# Nanobody designs against a Thalassotalea STAS/SEC14 domain protein

The target was a STAS/SEC14 domain-containing protein from unclassified Thalassotalea.

Target sequence: MSTDDFHICSTSDVLLLTFDEDWALDGYKNRFGESLLEHAKEFNDKKWAVIDDISNWPIKIPEEMEMCNELATRCVEKGFRHCAVCGQEYAISKWMMNKVIPNKVEIAYFDSLSEAKNWLSSLGYNTNFQ

Starting nanobody, numbered sequentially along the chain: QVQLAETGGGLVQPGGARTLSCAASESISSFNALGWYRQAPGKPRELVAEIRRSGRIAYGDSLKGRFTISRDNAANTVNLQMNNLAPEDTALYYCNAVRFEDDDMKFYWGQGTQVTVSS

All structures and binding outcomes here were predicted by computer, and none was measured.

## Design 1: R52->M and R56->Q

Changing R52->M and R56->Q in CDR2 of the starting nanobody was predicted to destabilize the complex severely. Binder R52 had lain against target I59 and hydrogen bonded to target Q88 and the W57 backbone. Binder R56 had formed a salt bridge with target E21 and a hydrogen bond with target N56.

The variant could not be placed reliably, so its contacts were unknown. Both changes removed a positive charge, and methionine cannot reproduce arginine's hydrogen bonds, which may explain the loss. The starting nanobody remained the incumbent, the best design so far.

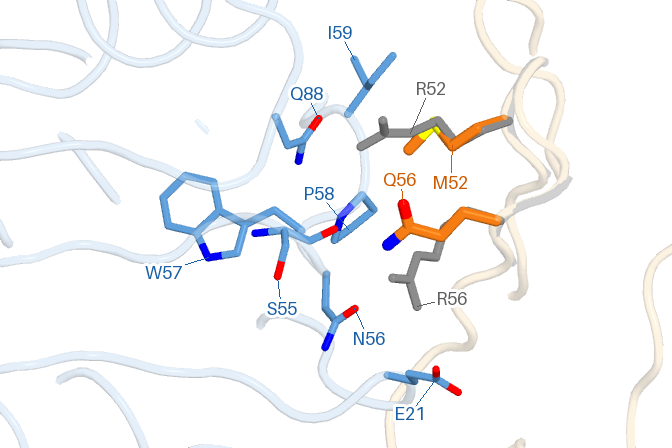
R52->M and R56->Q laid onto the earlier pose, with old side chains in gray, new ones in orange and target residues, including E21, N56, W57, I59 and Q88, in blue. Each close-up shows one of several predicted models, with close polar atoms joined by dashes; the text goes by what most predictions agree on, which may be fewer bonds.

## Design 2: R56->K and F107->Q

With R56->K in CDR2 and F107->Q in CDR3, the nanobody was predicted to bind far more weakly than the incumbent. The ring of binder F107 had rested against target I59, K60, I61, P62 and W95, a largely nonpolar surface.

No trustworthy pose emerged. Lysine kept the charge that binder R56 had offered target E21, whereas glutamine put a polar amide in place of a hydrophobic ring. That made F107->Q the likelier cause, though it was not tested alone. Neither change was kept.

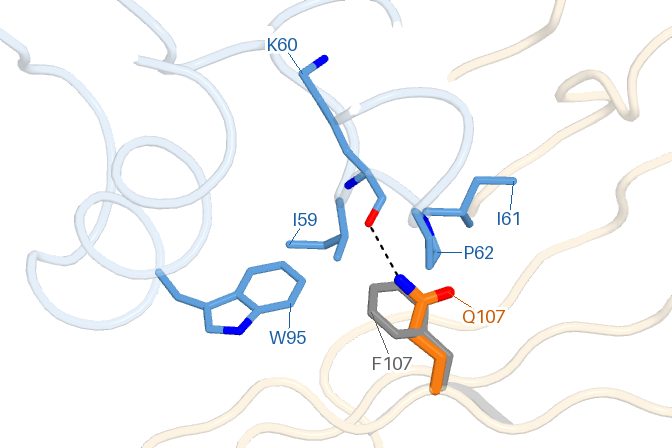
F107->Q beside target I59, K60, I61, P62 and W95.

## Design 3: F100->Y and M105->G

The CDR3 pair F100->Y and M105->G was predicted to destabilize the complex. Binder F100 had contacted target A91 and W95, and the tyrosine retained only W95. Binder M105 had covered target I92 and W95, while glycine merely grazed W95.

The nanobody also shifted, breaking the hydrogen bonds from its Y37 and R52 to target E64 and Q88, respectively, and the salt bridge from its R45 to target E63. Less hydrophobic bulk and a more flexible loop may have loosened the whole interface. The incumbent stood.

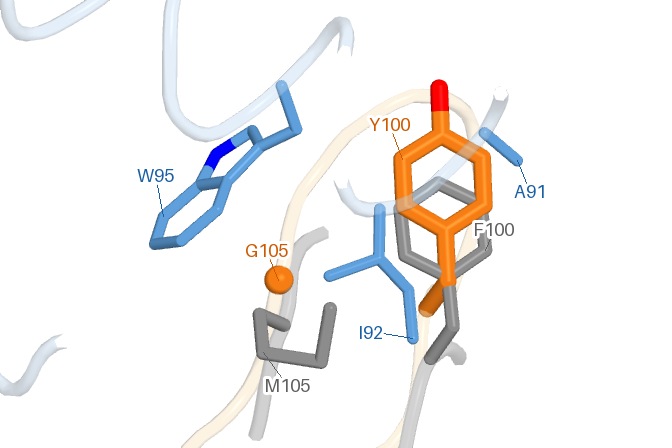
F100->Y and M105->G with target A91, I92 and W95.

## Design 4: R52->G and R56->Q

Weaker binding was predicted for R52->G with R56->Q. Neither new residue held a lasting contact, so the arginines' hydrogen bonds and salt bridge were gone. Binder L47 also left target P58, and new contacts from binder Y37, A58 and D61 did not make up the difference.

The penalty was milder than in design 1, which differed only in having methionine at binder position 52. A bulky side chain without arginine's bonding pattern may be harder to accommodate there than none at all. Both changes were dropped.

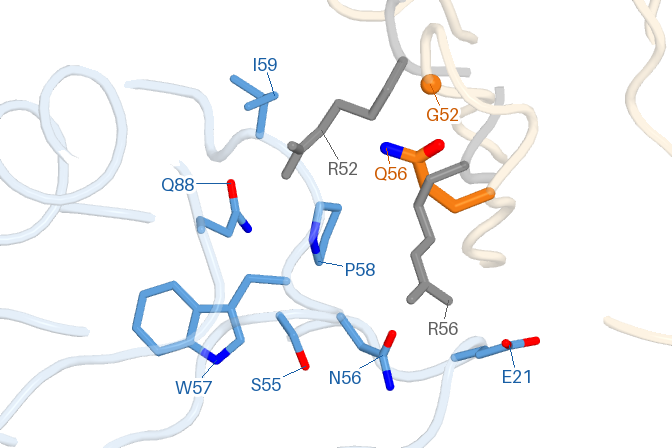
R52->G and R56->Q near target E21, N56, W57, I59 and Q88.

## Design 5: F100->L and M105->L

Together, F100->L and M105->L were predicted to stabilize the complex. Binder L100 only brushed target A91, where phenylalanine had engaged both A91 and W95. Binder L105 stayed against target W95 but lacked methionine's contact with I92, and binder Y37 lost its hydrogen bond to target E64.

These thinner contacts did not explain the gain, although both positions stayed hydrophobic, which suits a neighboring tryptophan. This design became the incumbent, carrying both leucines forward.

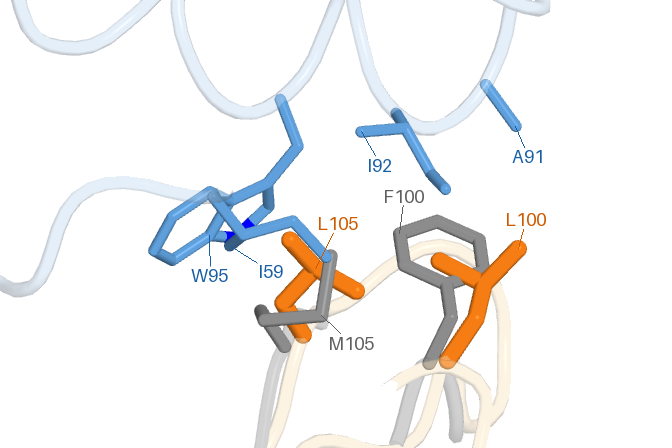
F100->L and M105->L alongside target I59, A91, I92 and W95.

## Design 6: D103->F and F107->L

Adding D103->F and F107->L in CDR3 was predicted to destabilize the complex greatly. Binder D103 had been at the fringe of target W95, while binder F107 had spanned target I59 through P62 as well as W95.

The variant had no dependable placement. Leucine is hydrophobic but smaller than phenylalanine and not flat, so this result and design 2 suggested that the patch needs a broad ring. A contribution from D103->F could not be excluded, and the incumbent was retained.

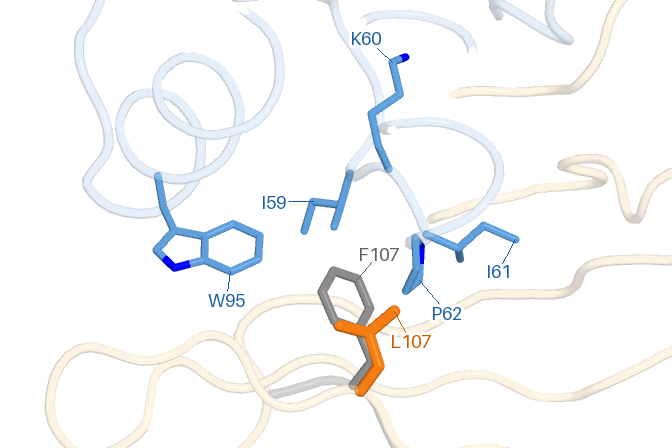
F107->L with target I59, K60, I61, P62 and W95.

## Design 7: A58->F and V98->I

A design with A58->F in CDR2 and V98->I in CDR3 was predicted to bind more tightly. Binder A58 had scarcely reached target E21 and P58, but phenylalanine lay along target N56, W57 and P58. Binder I98 met target I59, as valine had. Elsewhere, binder E50 gained side-chain contact with target I59, and binder K43 left target Y28.

Aromatic rings sit well against proline, so filling the space beside target P58 was a plausible source of the gain, though isoleucine's extra carbon may also have helped. Both changes entered the incumbent.

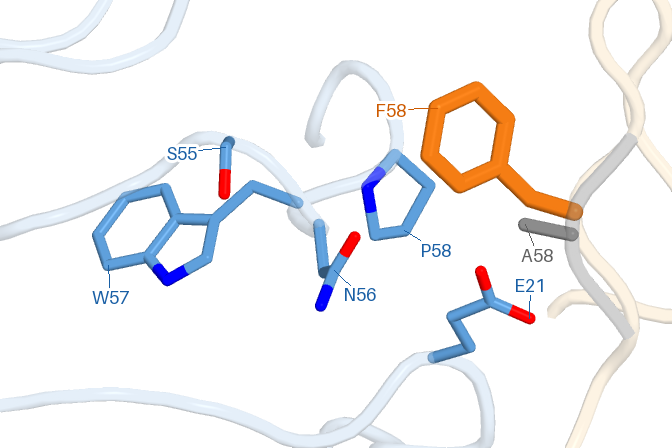
A58->F beside target E21, S55, N56, W57 and P58.

## Design 8: R52->F and F58->Q

For R52->F with F58->Q, the prediction was much weaker binding. In the incumbent, these two binder residues had together covered the target loop from N56 to I59, with the arginine also reaching target Q88.

The new pose was too uncertain to interpret. Phenylalanine could not supply arginine's hydrogen bonds and glutamine offered less nonpolar surface to target P58, so either change could have hurt. Neither was carried forward.

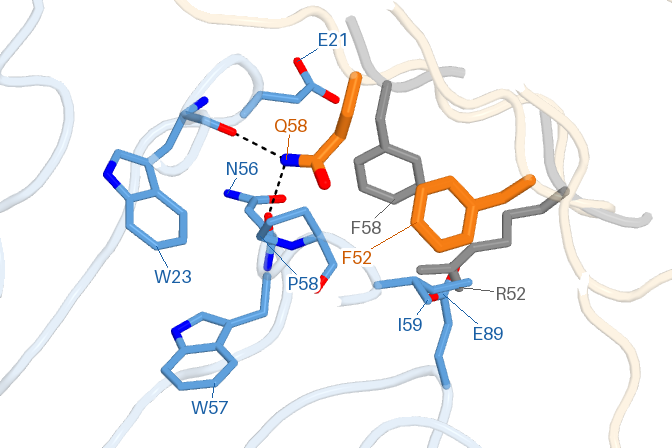
R52->F and F58->Q near target residues including N56, W57, P58 and I59.

## Design 9: Y59->K and D104->E

Combining Y59->K in CDR2 with D104->E in CDR3 was predicted to stabilize the complex. Binder Y59 had made only glancing contact with target W23, whereas lysine settled against target A24. Binder D104 had hydrogen bonded to target W95, and the longer glutamate leaned against that residue instead.

Glutamate's extra methylene may have fitted the indole better, and lysine's charge may have suited the acidic target loop containing D22 and D26, although no salt bridge appeared. The two effects could not be separated. This design became the incumbent.

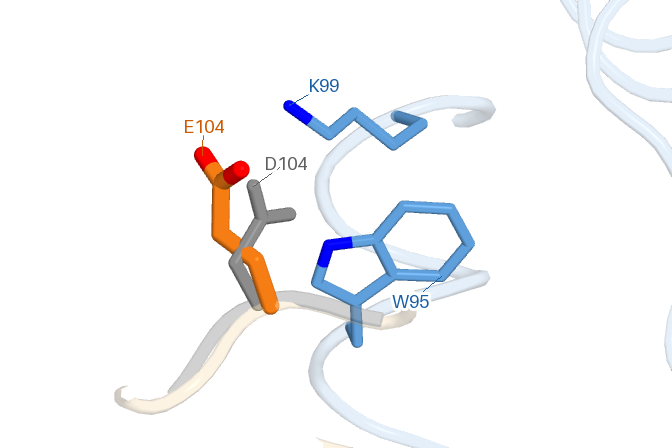
D104->E with target W95 and K99.

## Design 10: R56->S and L105->D

The nanobody bearing R56->S and L105->D was predicted to bind more weakly. In the incumbent, binder R56 hydrogen bonded to target N56 and the S55 backbone, and serine made no persistent contact. Binder D105 traded leucine's contact with target W95 for a salt bridge to target K99.

Binder L100 now reached target W95, and binder D61 gained a backbone hydrogen bond with target D22, which also brought their negative charges close. The new interactions apparently did not repay the loss of the arginine and leucine, and the changes were discarded.

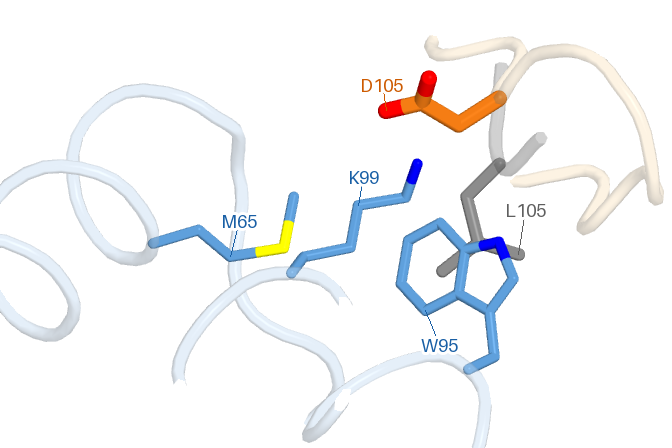
L105->D near target M65, W95 and K99, with the old binder laid onto the new pose.

## Design 11: R53->S and L100->F

Predicted binding was essentially unchanged by R53->S in CDR2 and L100->F in CDR3. Binder position 53 did not engage the target consistently with either side chain. The restored phenylalanine regained target A91 and W95, and binder D61 formed a backbone hydrogen bond with target D22.

The added contacts brought no net benefit, suggesting that binder position 100 accepts either hydrophobic residue. The incumbent stayed.

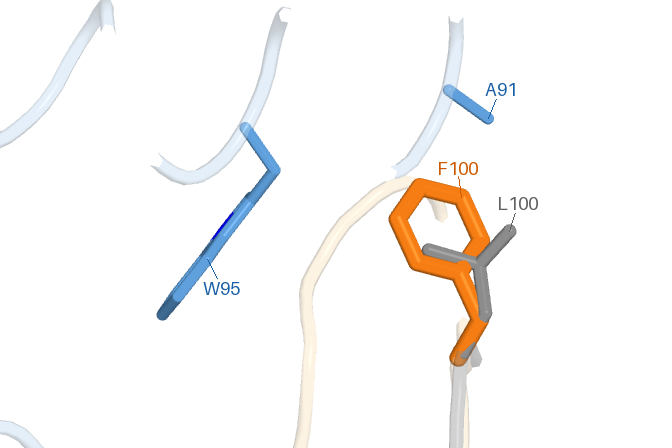
L100->F beside target A91 and W95.

## Design 12: F58->Y and L105->M

With F58->Y and L105->M, the complex was predicted to be about as stable as the incumbent's. Tyrosine covered target N56, W57 and P58 just as phenylalanine had, and methionine preserved leucine's contact with target W95. Binder E104 picked up a salt bridge to target K99 without evident benefit.

Each change conserved what probably mattered, a ring at binder position 58 and a nonpolar chain at 105. Neither was adopted.

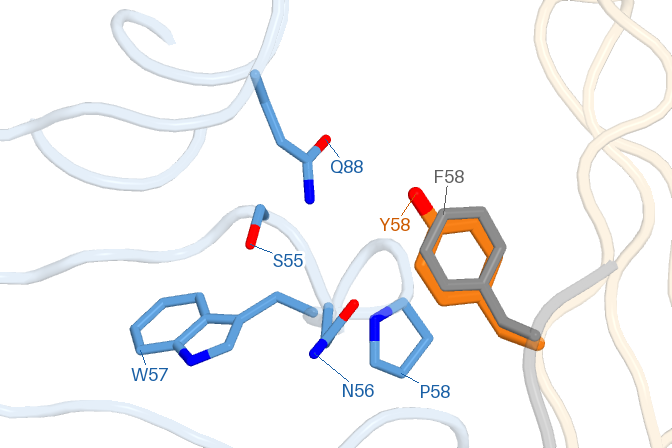
F58->Y with target S55, N56, W57, P58 and Q88.

## Design 13: R52->Y and F58->I

R52->Y with F58->I was predicted to destabilize the complex sharply. Tyrosine stayed against target I59 and hydrogen bonded to its backbone, but lacked arginine's bonds to target W57 and Q88. Isoleucine touched only target P58, giving up N56 and W57.

Binder L47 and E50 both lost target P58, and E50 lost its own bond to the target I59 backbone, perhaps displaced by the tyrosine. Extra contact between binder R56 and target N56 did not compensate. The incumbent was kept.

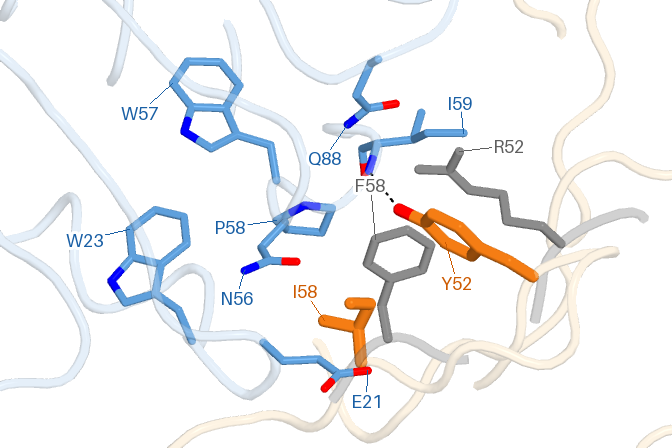
R52->Y and F58->I among target residues including N56, W57, P58, I59 and Q88.

## Design 14: F58->V and I98->Y

Far weaker binding was predicted after F58->V and I98->Y. Binder F58 had stretched along target N56 to P58, and binder I98 had sat against target I59.

No reliable arrangement of the complex was found. Valine was probably too short to replace the ring, and tyrosine may have crowded a site that had accommodated valine and isoleucine. Both changes were rejected.

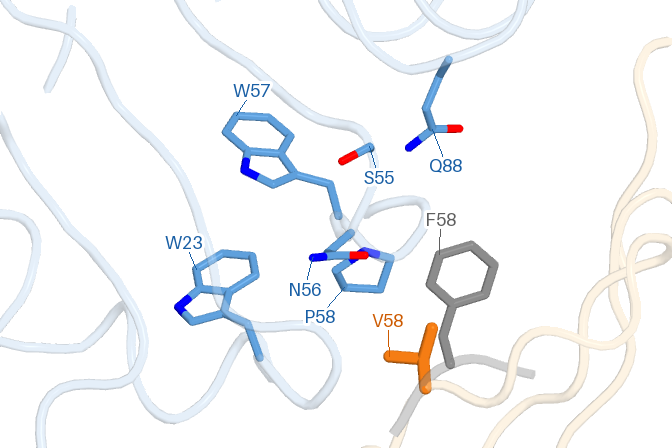
F58->V near target residues including N56, W57 and P58.

## Design 15: R52->I and F58->G

The changes R52->I and F58->G were predicted to destabilize the complex by a wide margin. Neither new residue maintained contact with the target, removing their hold on its N56 to I59 loop and Q88.

The nanobody moved, with binder R56 switching to backbone hydrogen bonds at target N56 and W57, and binder F107 losing target I59 and K60. The disruption in CDR2 thus appeared to spread to CDR3. The incumbent was unchanged.

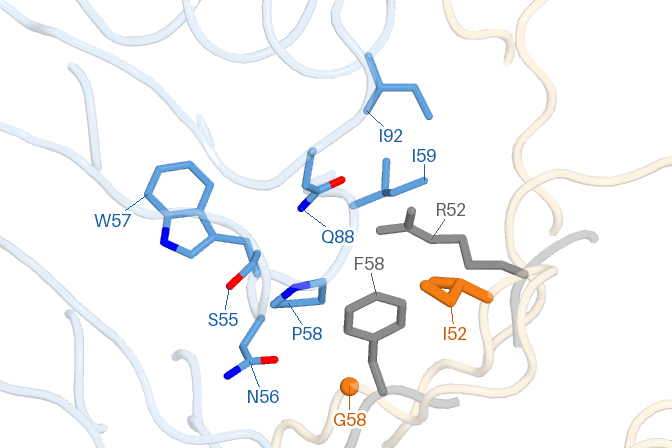
R52->I and F58->G with target residues including N56, W57, P58, I59 and Q88.

## The final design

Design 9 was the best overall, carrying A58->F, Y59->K, V98->I, F100->L, D104->E and M105->L. It was predicted to bind far more tightly than the starting nanobody, and its interface was modelled with confidence.

Final sequence: QVQLAETGGGLVQPGGARTLSCAASESISSFNALGWYRQAPGKPRELVAEIRRSGRIFKGDSLKGRFTISRDNAANTVNLQMNNLAPEDTALYYCNAIRLEDDELKFYWGQGTQVTVSS

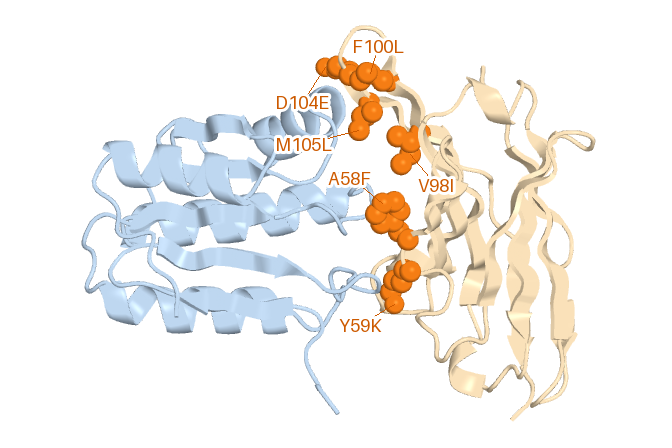
The whole final complex, with the target in pale blue, the binder in pale orange and side chains that differ from the start as orange spheres.

## What this target wants from a binder

The predictions favored a binder that gripped the target's S55 to I61 loop and covered its helical W95. In CDR2, that meant R52 and R56 for hydrogen bonds and an aromatic ring, phenylalanine or tyrosine, at position 58. In CDR3, it meant F107 across target I59 to P62 and W95, a branched aliphatic residue at 98, leucine or phenylalanine at 100, and leucine or methionine at 105. Binder K59 and E104 were favored as a pair.

Several untested binder positions also supported the modelled interface. Y37 and W109 met target I61, L47 and E50 met target P58, E50 bonded to the target I59 backbone, and R45 paired with target E63.

The predictions disfavored every design that replaced binder R52, R56 or F107, removed the ring at 58, put tyrosine at 98, or put glycine or aspartate at 105. Because changes came in pairs, these warnings were firmest where several substitutions agreed, as at binder positions 52, 56 and 58, and even there the blame could not be fully separated.